# Reshaping a nanobody against a HEAT repeat protein

Our target was a HEAT repeat domain-containing protein from Solimonas, or possibly a single domain of it.

Target sequence: MNSILTRLLLDVLRAASAETYLKAQDEALPLAARQYGELAAEAQDNPDPALRIEALELVALLGQADADNLLLACIHGDTESRVAEHAKALLYRLTVARNVMESGQMSEAGLAEHQARRRRRSAEARYRK

The site was mostly helical, running from about D68 to S103, with A65 and Q105 in loops. It mixed the hydrophobic side chains of L72, I75, L91, Y92 and V96 with charged ones such as E85, K88 and R98.

We began with this nanobody: QVQLVESGGGSVQPGGSLRLSCVVSGYTFPLIAPGWFRQVPGKGLEWVSGIWYEDDTTYYADSVKGRFTISQDNAKNTVYLQMNSLKPEDTAMYYCAANFYDDELRRLKTYWGKGTQVTVSS

Computed backbone of the complex, before any changes:
């Protein structure tokens, strides 16, 4: 029925504040990395579009080699427009990060710090009225 | 061979406007998410704006939101950046970037123009 990864995604979805959202994502990331095939299945096949979105957020945070393909598949294949629109935003953010890295203008550590600040800002916006 | 040619840079006074253009040529697949970056000498590259090729969804850095407008003319393979209410801190070399899916790399590949200078000073 539910896997451990599915339960961790539910914790992310049900978070009540930016702090708990970020913490829930951090708790899910190690398992999502180890069970990436299951993460990809959650992003594409979970019946709840909100859970598909949270799975896609973890795909983007992990940034593994096939993230672009998975996001493109969701952009073109997902029946729920909000999921497809979210996948577009994630792919664009990965593309921006890749462009910055390839330019040589920011170190890997500097990019990681930049992405962490962006991530925190996005989480805060999620819970702002 | 993919080529990007920026134009429209120049010098203006604070509060002025400029329109940048980027003509993209030499590709066989659709663009994915073209956009604009800028760089002040001695500082890092800063993303400015982007647009999703298929449906015109636009994205802006917080520092330019409300002042800059990205658009595209798909028939002319051109991406535009309308820059209004320019400030001295907008002074930079502006680069167009375009992305295509690369079957060999199995990821998006980004190509860059050579840049166009924008200078805002009194």
């Amino acid at each position: 029925m539910n896997s451990i990864l599915t339960r961790l995604l539910l914790d992310v979805l049900r978070a009540a504040s930016a702090e708990t959202y970020l913490k829930a994502q951090d708790e899910a990331l190690p398992l999502a990395a180890r069970q990436y095939g299951e993460l990809a299945a959650e992003a594409q096949d979970n019946p709840d579009p909100a859970l598909r979105i949270e799975a896609l957020e973890l795909v983007a945070l992990l940034g593994q080699a096939d993230a672009d393909n998975l996001l493109l598949a969701c952009i073109h294949g997902d029946t729920e427009s909000r999921v497809a629109e979210h996948a577009k935003a994630l792919l664009y953010r990965l593309t921006v990060a890749r462009n910055v890295m390839e330019s040589g203008q920011m170190s890997e550590a500097g990019l990681a710090e930049h992405q962490a600040r962006r991530r925190r800002r996005s989480a805060e916006a999620r819970y702002r009225k | 061979q993919v080529q990007l040619v920026e134009s429209g840079g120049g010098s203006v006074q604070p509060g002025g406007s400029l329109r940048l253009s980027c003509v993209v040529s030499g590709y066989t697949f659709p663009l994915i998410a073209p956009g604009w970056f800028r760089q002040v000498p001695g500082k890092g590259l800063e993303w400015v704006s982007g647009i999703w090729y298929e449906d015109d969804t636009t994205y802006y850095a917080d520092s330019v939101k409300g002042r800059f407008t990205i658009s595209q003319d798909n028939a002319k393979n051109t991406v535009y950046l309308q820059m209004n209410s320019l400030k001295p801190e907008d002074t930079a070399m502006y680069y167009c970037a375009a992305n295509f899916y690369d079957d060999e790399l199995r990821r998006l590949k980004t190509y860059w123009g050579k840049g166009t200078q924008v200078t805002v000073s009194s």

Numbering runs sequentially along each chain and follows no antibody scheme. Every structure and every effect on binding here was computed, so take them as plausible guesses rather than measurements. Each mutant was built on, and compared with, the best design so far, which we call the incumbent.

## 1. I51L and Y59P

We start in the nanobody's CDR2, where I51 grazed the target's Y92 and Y59 lay against A89 and Y92. With I51L and Y59P together, the mutant underperformed in silico, and we kept the starting design. No reliable pose emerged. Proline removes an aromatic ring and constrains the backbone, which makes it the likelier culprit, but the substitutions were not separated.

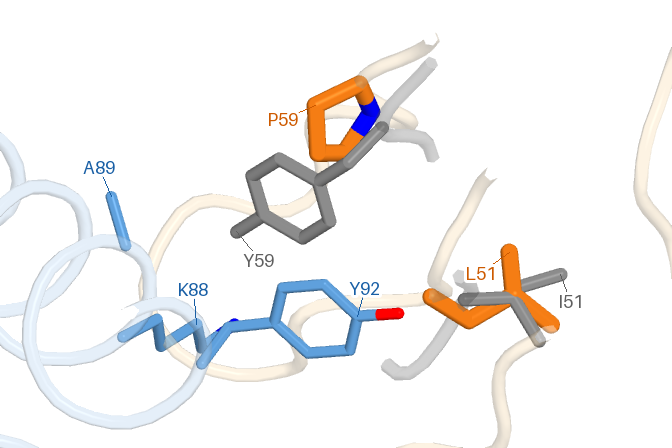
Y59P and I51L laid onto the earlier pose near K88, A89 and Y92, with old side chains in gray, new ones in orange and target residues in blue. Only one of the repeated predictions is pictured each time, with dashes for its possible hydrogen bonds; the text goes by what most predictions agree on, which may be fewer bonds.

## 2. W52Q

Also in CDR2, W52 rested on the target's I75, K88 and L91. W52Q was predicted to bind worse, and the complex could not be modelled with confidence. A smaller, polar glutamine probably could not cover that largely nonpolar patch as the indole ring had.

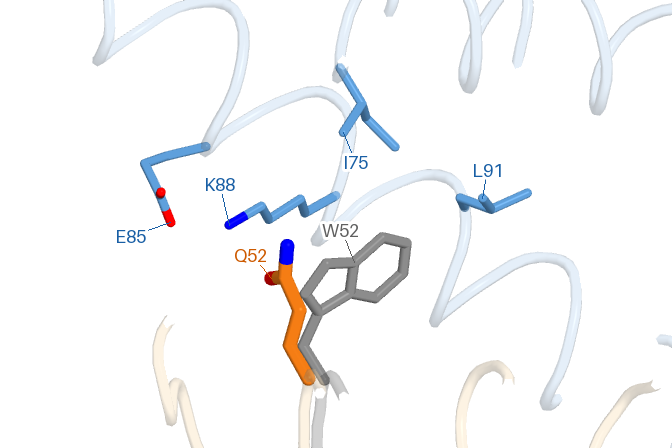
W52Q overlaid on the earlier pose, with target I75, E85, K88 and L91.

## 3. L108P

Now to CDR3. L108 leaned on the target's L91 while its backbone hydrogen-bonded to D68. Predicted affinity fell with L108P, and the pose became uncertain. Proline is shorter and has no backbone NH, so it may have compromised both interactions at once.

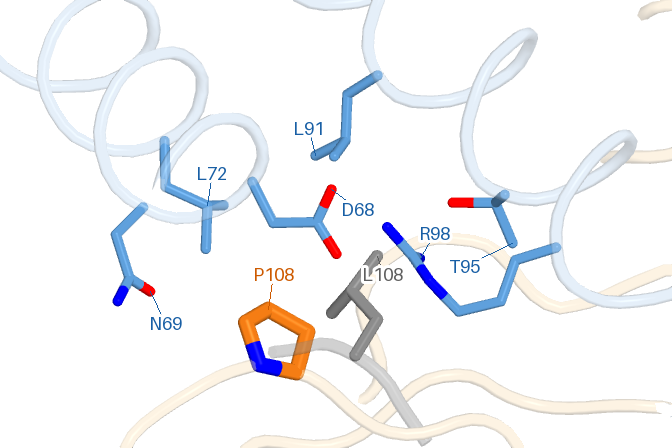
L108P with nearby target residues, including D68, L91 and T95.

## 4. I32T and Y101F

This mutant paired I32T in CDR1 with Y101F in CDR3. I32 had no consistent target contact, whereas Y101 sat against N69 and L72 and hydrogen-bonded to N69. The pair underperformed in silico, without a dependable pose. Losing the tyrosine hydroxyl is a plausible cause, though threonine could also have unsettled CDR1.

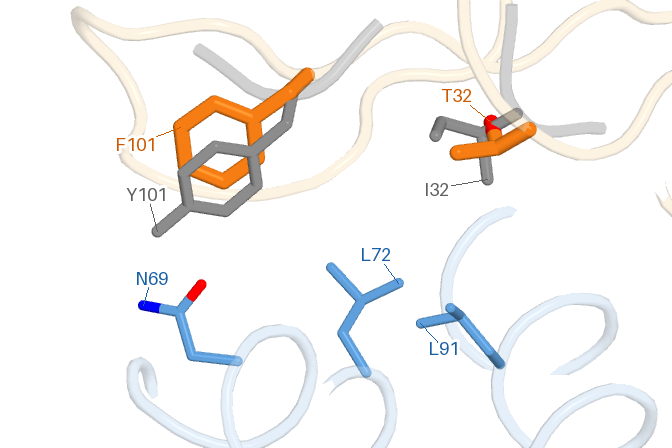
Y101F and I32T, with target N69, L72 and L91.

## 5. G50F

G50, in CDR2, made a backbone hydrogen bond to the target's Y92. G50F was predicted to bind worse, so the starting design remained the incumbent. There was no convincing pose to inspect, but a backbone this close to the target may leave no room for a phenyl ring.

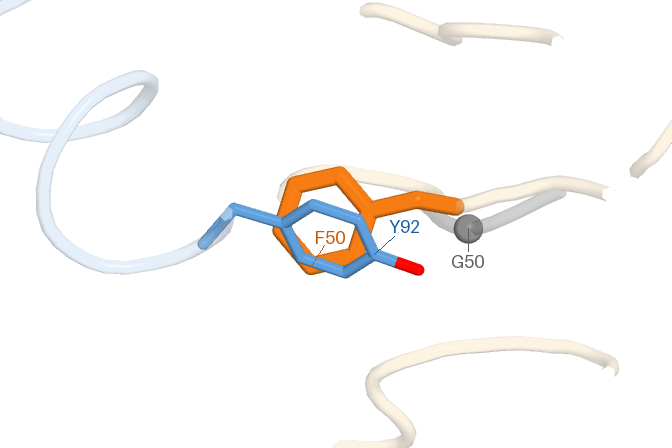
G50F superimposed on the earlier pose beside target Y92.

## 6. G35Y and N99A

Next came G35Y in CDR1 and N99A in CDR3. G35 had only brushed the target's Y92, and the nanobody's N99 had rested on T95. Predicted affinity rose, and this mutant became the incumbent.

Y35 now lay across Y92, T95 and V96, while A99 scarcely reached T95. Elsewhere, Y92 gained a hydrogen bond with the nanobody's I51 backbone and packing with W52, but lost its contacts with W47. The new ring probably filled empty space, and alanine may have made room for it, though neither substitution was tested alone.

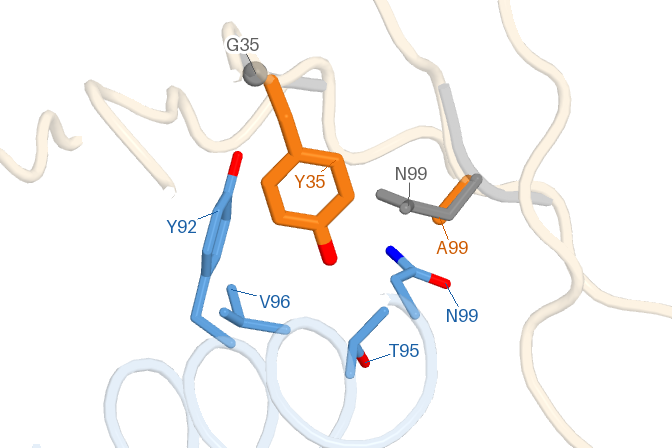
G35Y and N99A with the target's Y92, T95, V96 and N99.

## 7. Y59W

We return to Y59 in CDR2, which lay against the target's A89 and Y92. Y59W outperformed the incumbent in silico and replaced it.

Tryptophan kept both contacts and reached K88, suggesting that a broader ring suited this surface. The neighbours adjusted as well. The nanobody's W47 and G50 hydrogen-bonded to Y92 again, and W47 resumed packing there, while I51 lost its bond and W52 drew away from L91 and Y92.

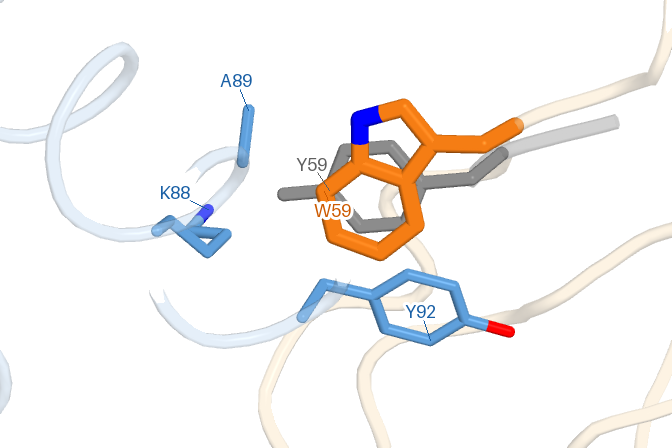
Y59W alongside target K88, A89 and Y92.

## 8. R106F

R106, in CDR3, hydrogen-bonded to the target's N69 through its backbone. R106F left predicted affinity about level, and the incumbent stayed. Phenylalanine made the same backbone bond, so the side chain apparently mattered little.

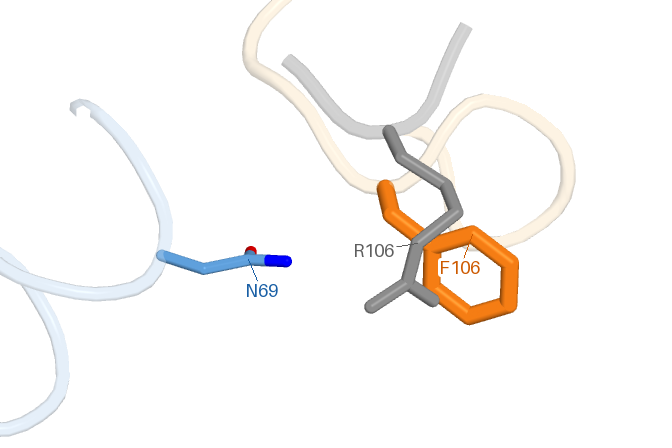
R106F next to target N69.

## 9. L108R

By now L108 in CDR3 packed against the target's D68 and L91, still with its backbone bond to D68. L108R was predicted to bind far worse, and no credible pose was found. Arginine might seem a natural partner for D68, but it probably put charge where L91 needed a hydrophobic neighbour, and close to the target's positive R98.

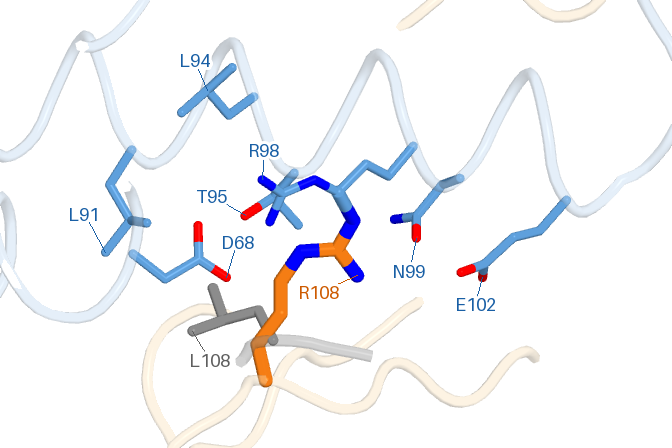
L108R among target residues including D68, L91, T95 and R98.

## 10. P34A

In CDR1, P34 made only a glancing contact with the target's Y92. The P34A mutant was predicted to bind better and took over as incumbent.

A34 formed a backbone hydrogen bond to Y92. The nanobody's W52 also regained L91, although L108 stopped packing against D68. Replacing proline frees a backbone NH and relaxes the chain, and either could explain the new bond.

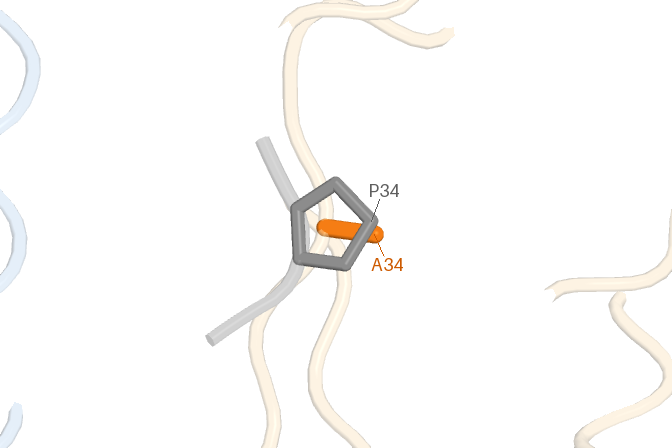
P34A, with no target residue close enough to be drawn.

## 11. A33L

One step along CDR1, A33 sat against the target's Y92. A33L performed about as well as the incumbent in silico and was not carried forward. Leucine touched the same tyrosine and found no new partner, so the extra bulk seemed tolerated but unproductive.

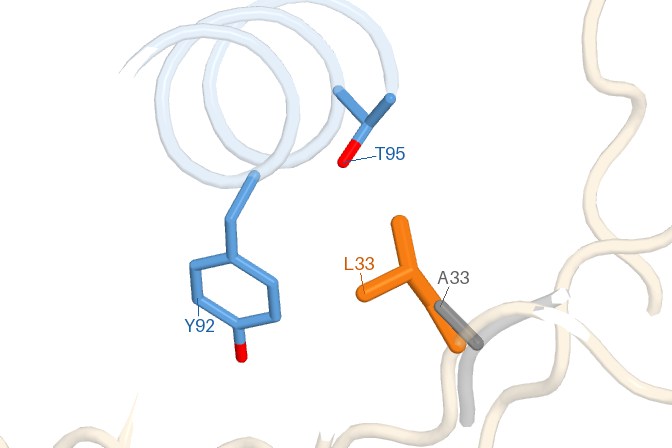
A33L near target Y92 and T95.

## 12. E54S and L108E

Here E54S in CDR2 accompanied L108E in CDR3. E54 had hydrogen-bonded to the target's H76, and L108 had rested on L91 and T95, with its backbone bonded to D68. Predicted affinity fell sharply, leaving no trustworthy pose. Glutamate put charge on a nonpolar patch beside acidic D68, which fits the earlier losses on replacing this leucine. Serine may also have been too short to reach H76.

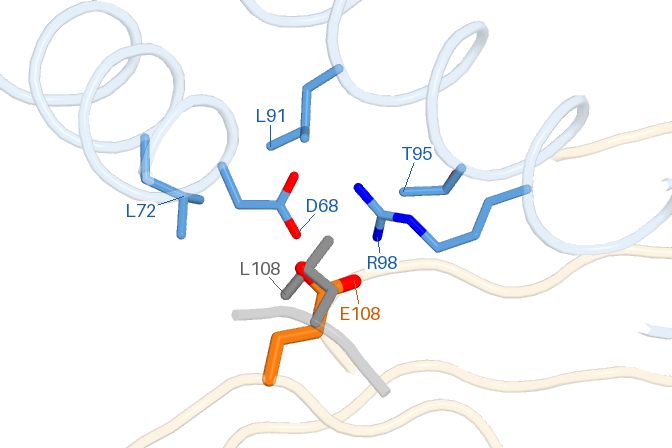
L108E laid onto the earlier pose, with target D68, L72, L91, T95 and R98.

## 13. G50E and W59Y

Both G50E and W59Y lay in CDR2. G50 had its backbone bond to the target's Y92, and W59 covered K88 and Y92. This mutant underperformed badly in silico and could not be placed with confidence. Returning to tyrosine presumably gave up the earlier gain, but tyrosine had supported a pose before. We can therefore suspect that glutamate crowded the space at position 50.

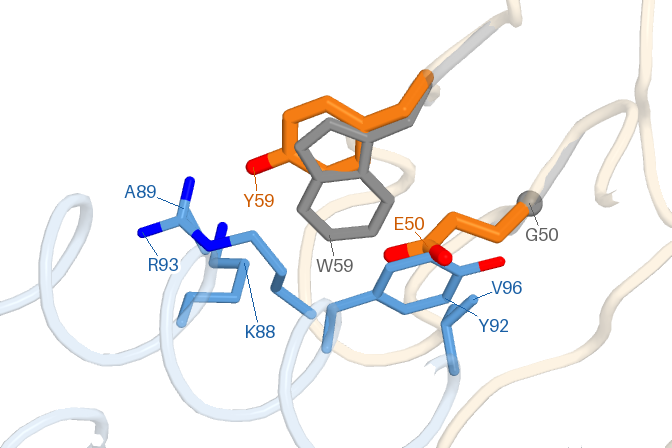
W59Y and G50E overlaid on the earlier pose, with target K88, A89, Y92, R93 and V96.

## 14. G50F and L108D

This time G50F in CDR2 came with L108D in CDR3. The old residues had made backbone bonds to the target's Y92 and D68, respectively, and L108 had also packed against L91 and T95. The mutant was predicted to bind far worse.

The nanobody adopted a different pose, with F50 against V96 and D108 forming salt bridges to the target's R93 and R118 and a hydrogen bond to S122. Those attractive-looking contacts apparently could not make up for leaving the original arrangement.

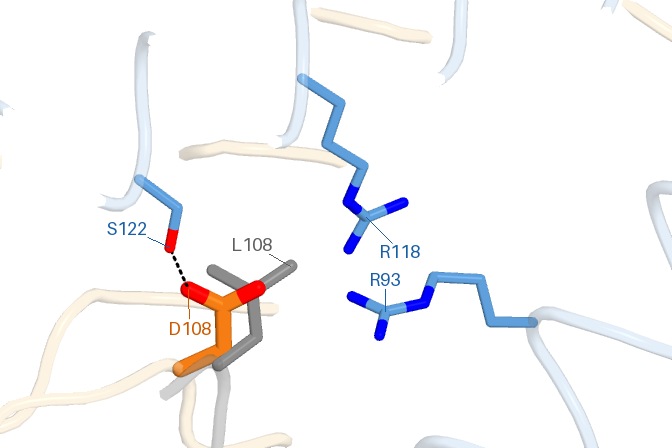
L108D with target R93, R118 and S122, the old binder laid onto the new pose.

## 15. Y35E

Y35, in CDR1, spanned the target's Y92, T95 and V96 and by now hydrogen-bonded to T95. With Y35E, predicted affinity dropped steeply. Glutamate still touched Y92 and hydrogen-bonded to the target's N99, but it lost T95 and V96. A carboxylate was probably a poor replacement for a ring on this largely nonpolar surface.

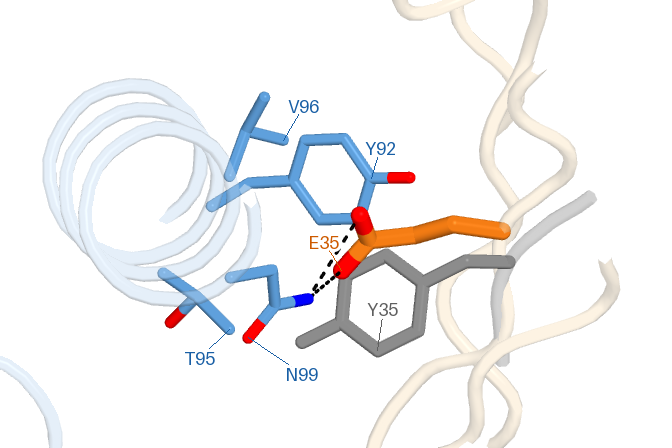
Y35E with the target's Y92, T95, V96 and N99.

## 16. R106F

R106F was tried again, now with A34 in place, while the CDR3 arginine still made its backbone bond to the target's N69. Predicted affinity was essentially unchanged, and we kept the incumbent. This time F106 only skimmed A65, D68 and N69, so even that bond appeared dispensable.

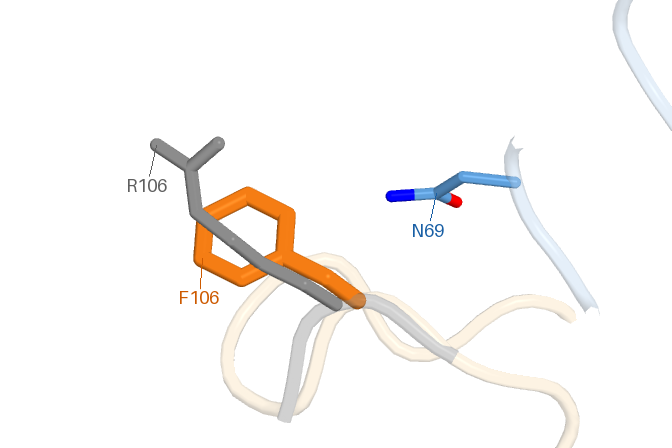
R106F beside target N69.

## 17. F29S

F29, in CDR1, had no lasting contact with the target. F29S was predicted to bind about as well as the incumbent and was not adopted. Serine made no steady contact either. A salt bridge appeared between the nanobody's D62 and the target's R121, without evident benefit.

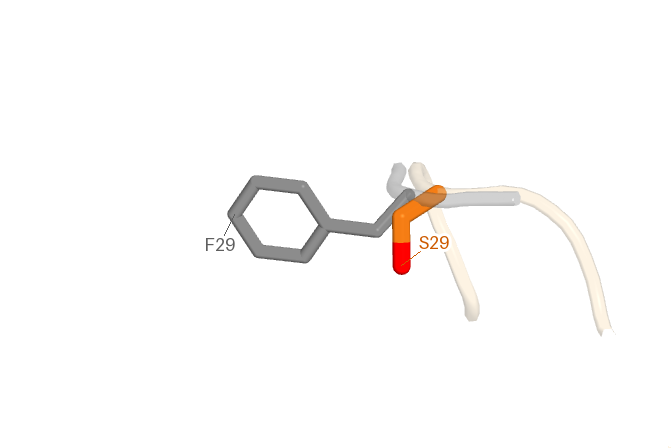
F29S, with no target residue near enough to be shown.

## What this target wants from a binder

The best design was mutant 10, carrying P34A, G35Y, Y59W and N99A. It far outperformed the starting nanobody in silico, and its interface was modelled with confidence.

Final sequence: QVQLVESGGGSVQPGGSLRLSCVVSGYTFPLIAAYWFRQVPGKGLEWVSGIWYEDDTTWYADSVKGRFTISQDNAKNTVYLQMNSLKPEDTAMYYCAAAFYDDELRRLKTYWGKGTQVTVSS

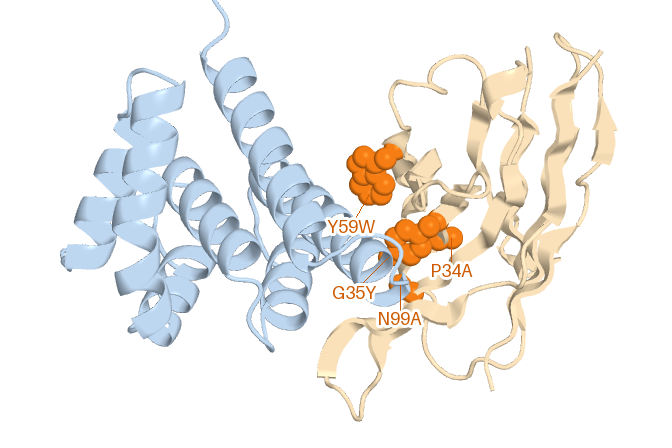
The whole final complex, with the target in pale blue, the binder in pale orange and side chains that differ from the start as orange spheres.

The predictions favored a close fit around the target's Y92, with hydrogen bonds from the nanobody's W47 and the backbones of A34 and G50. They also favored broad aromatic side chains: Y35 over Y92, T95 and V96, W59 over K88 and Y92, and W52 over L72, I75, K88 and L91. In CDR3, they favored hydrophobic L108 against L91 and T95, with its backbone bonded to D68.

Polar contacts surrounded this core, pairing the nanobody's Y101 with N69, E54 with H76, D55 with K88 and T110 with N99. The framework's F37, W112, Q39 and L45 covered the target's V96, N99 and Q105. None of these supporting residues was tested alone, while positions 29, 33 and 106 tolerated the changes tried.

For predicted binding, the things to avoid were a large side chain at 50, charge at 35 or 108, glutamine in place of W52, and proline at 34, 108 and probably 59.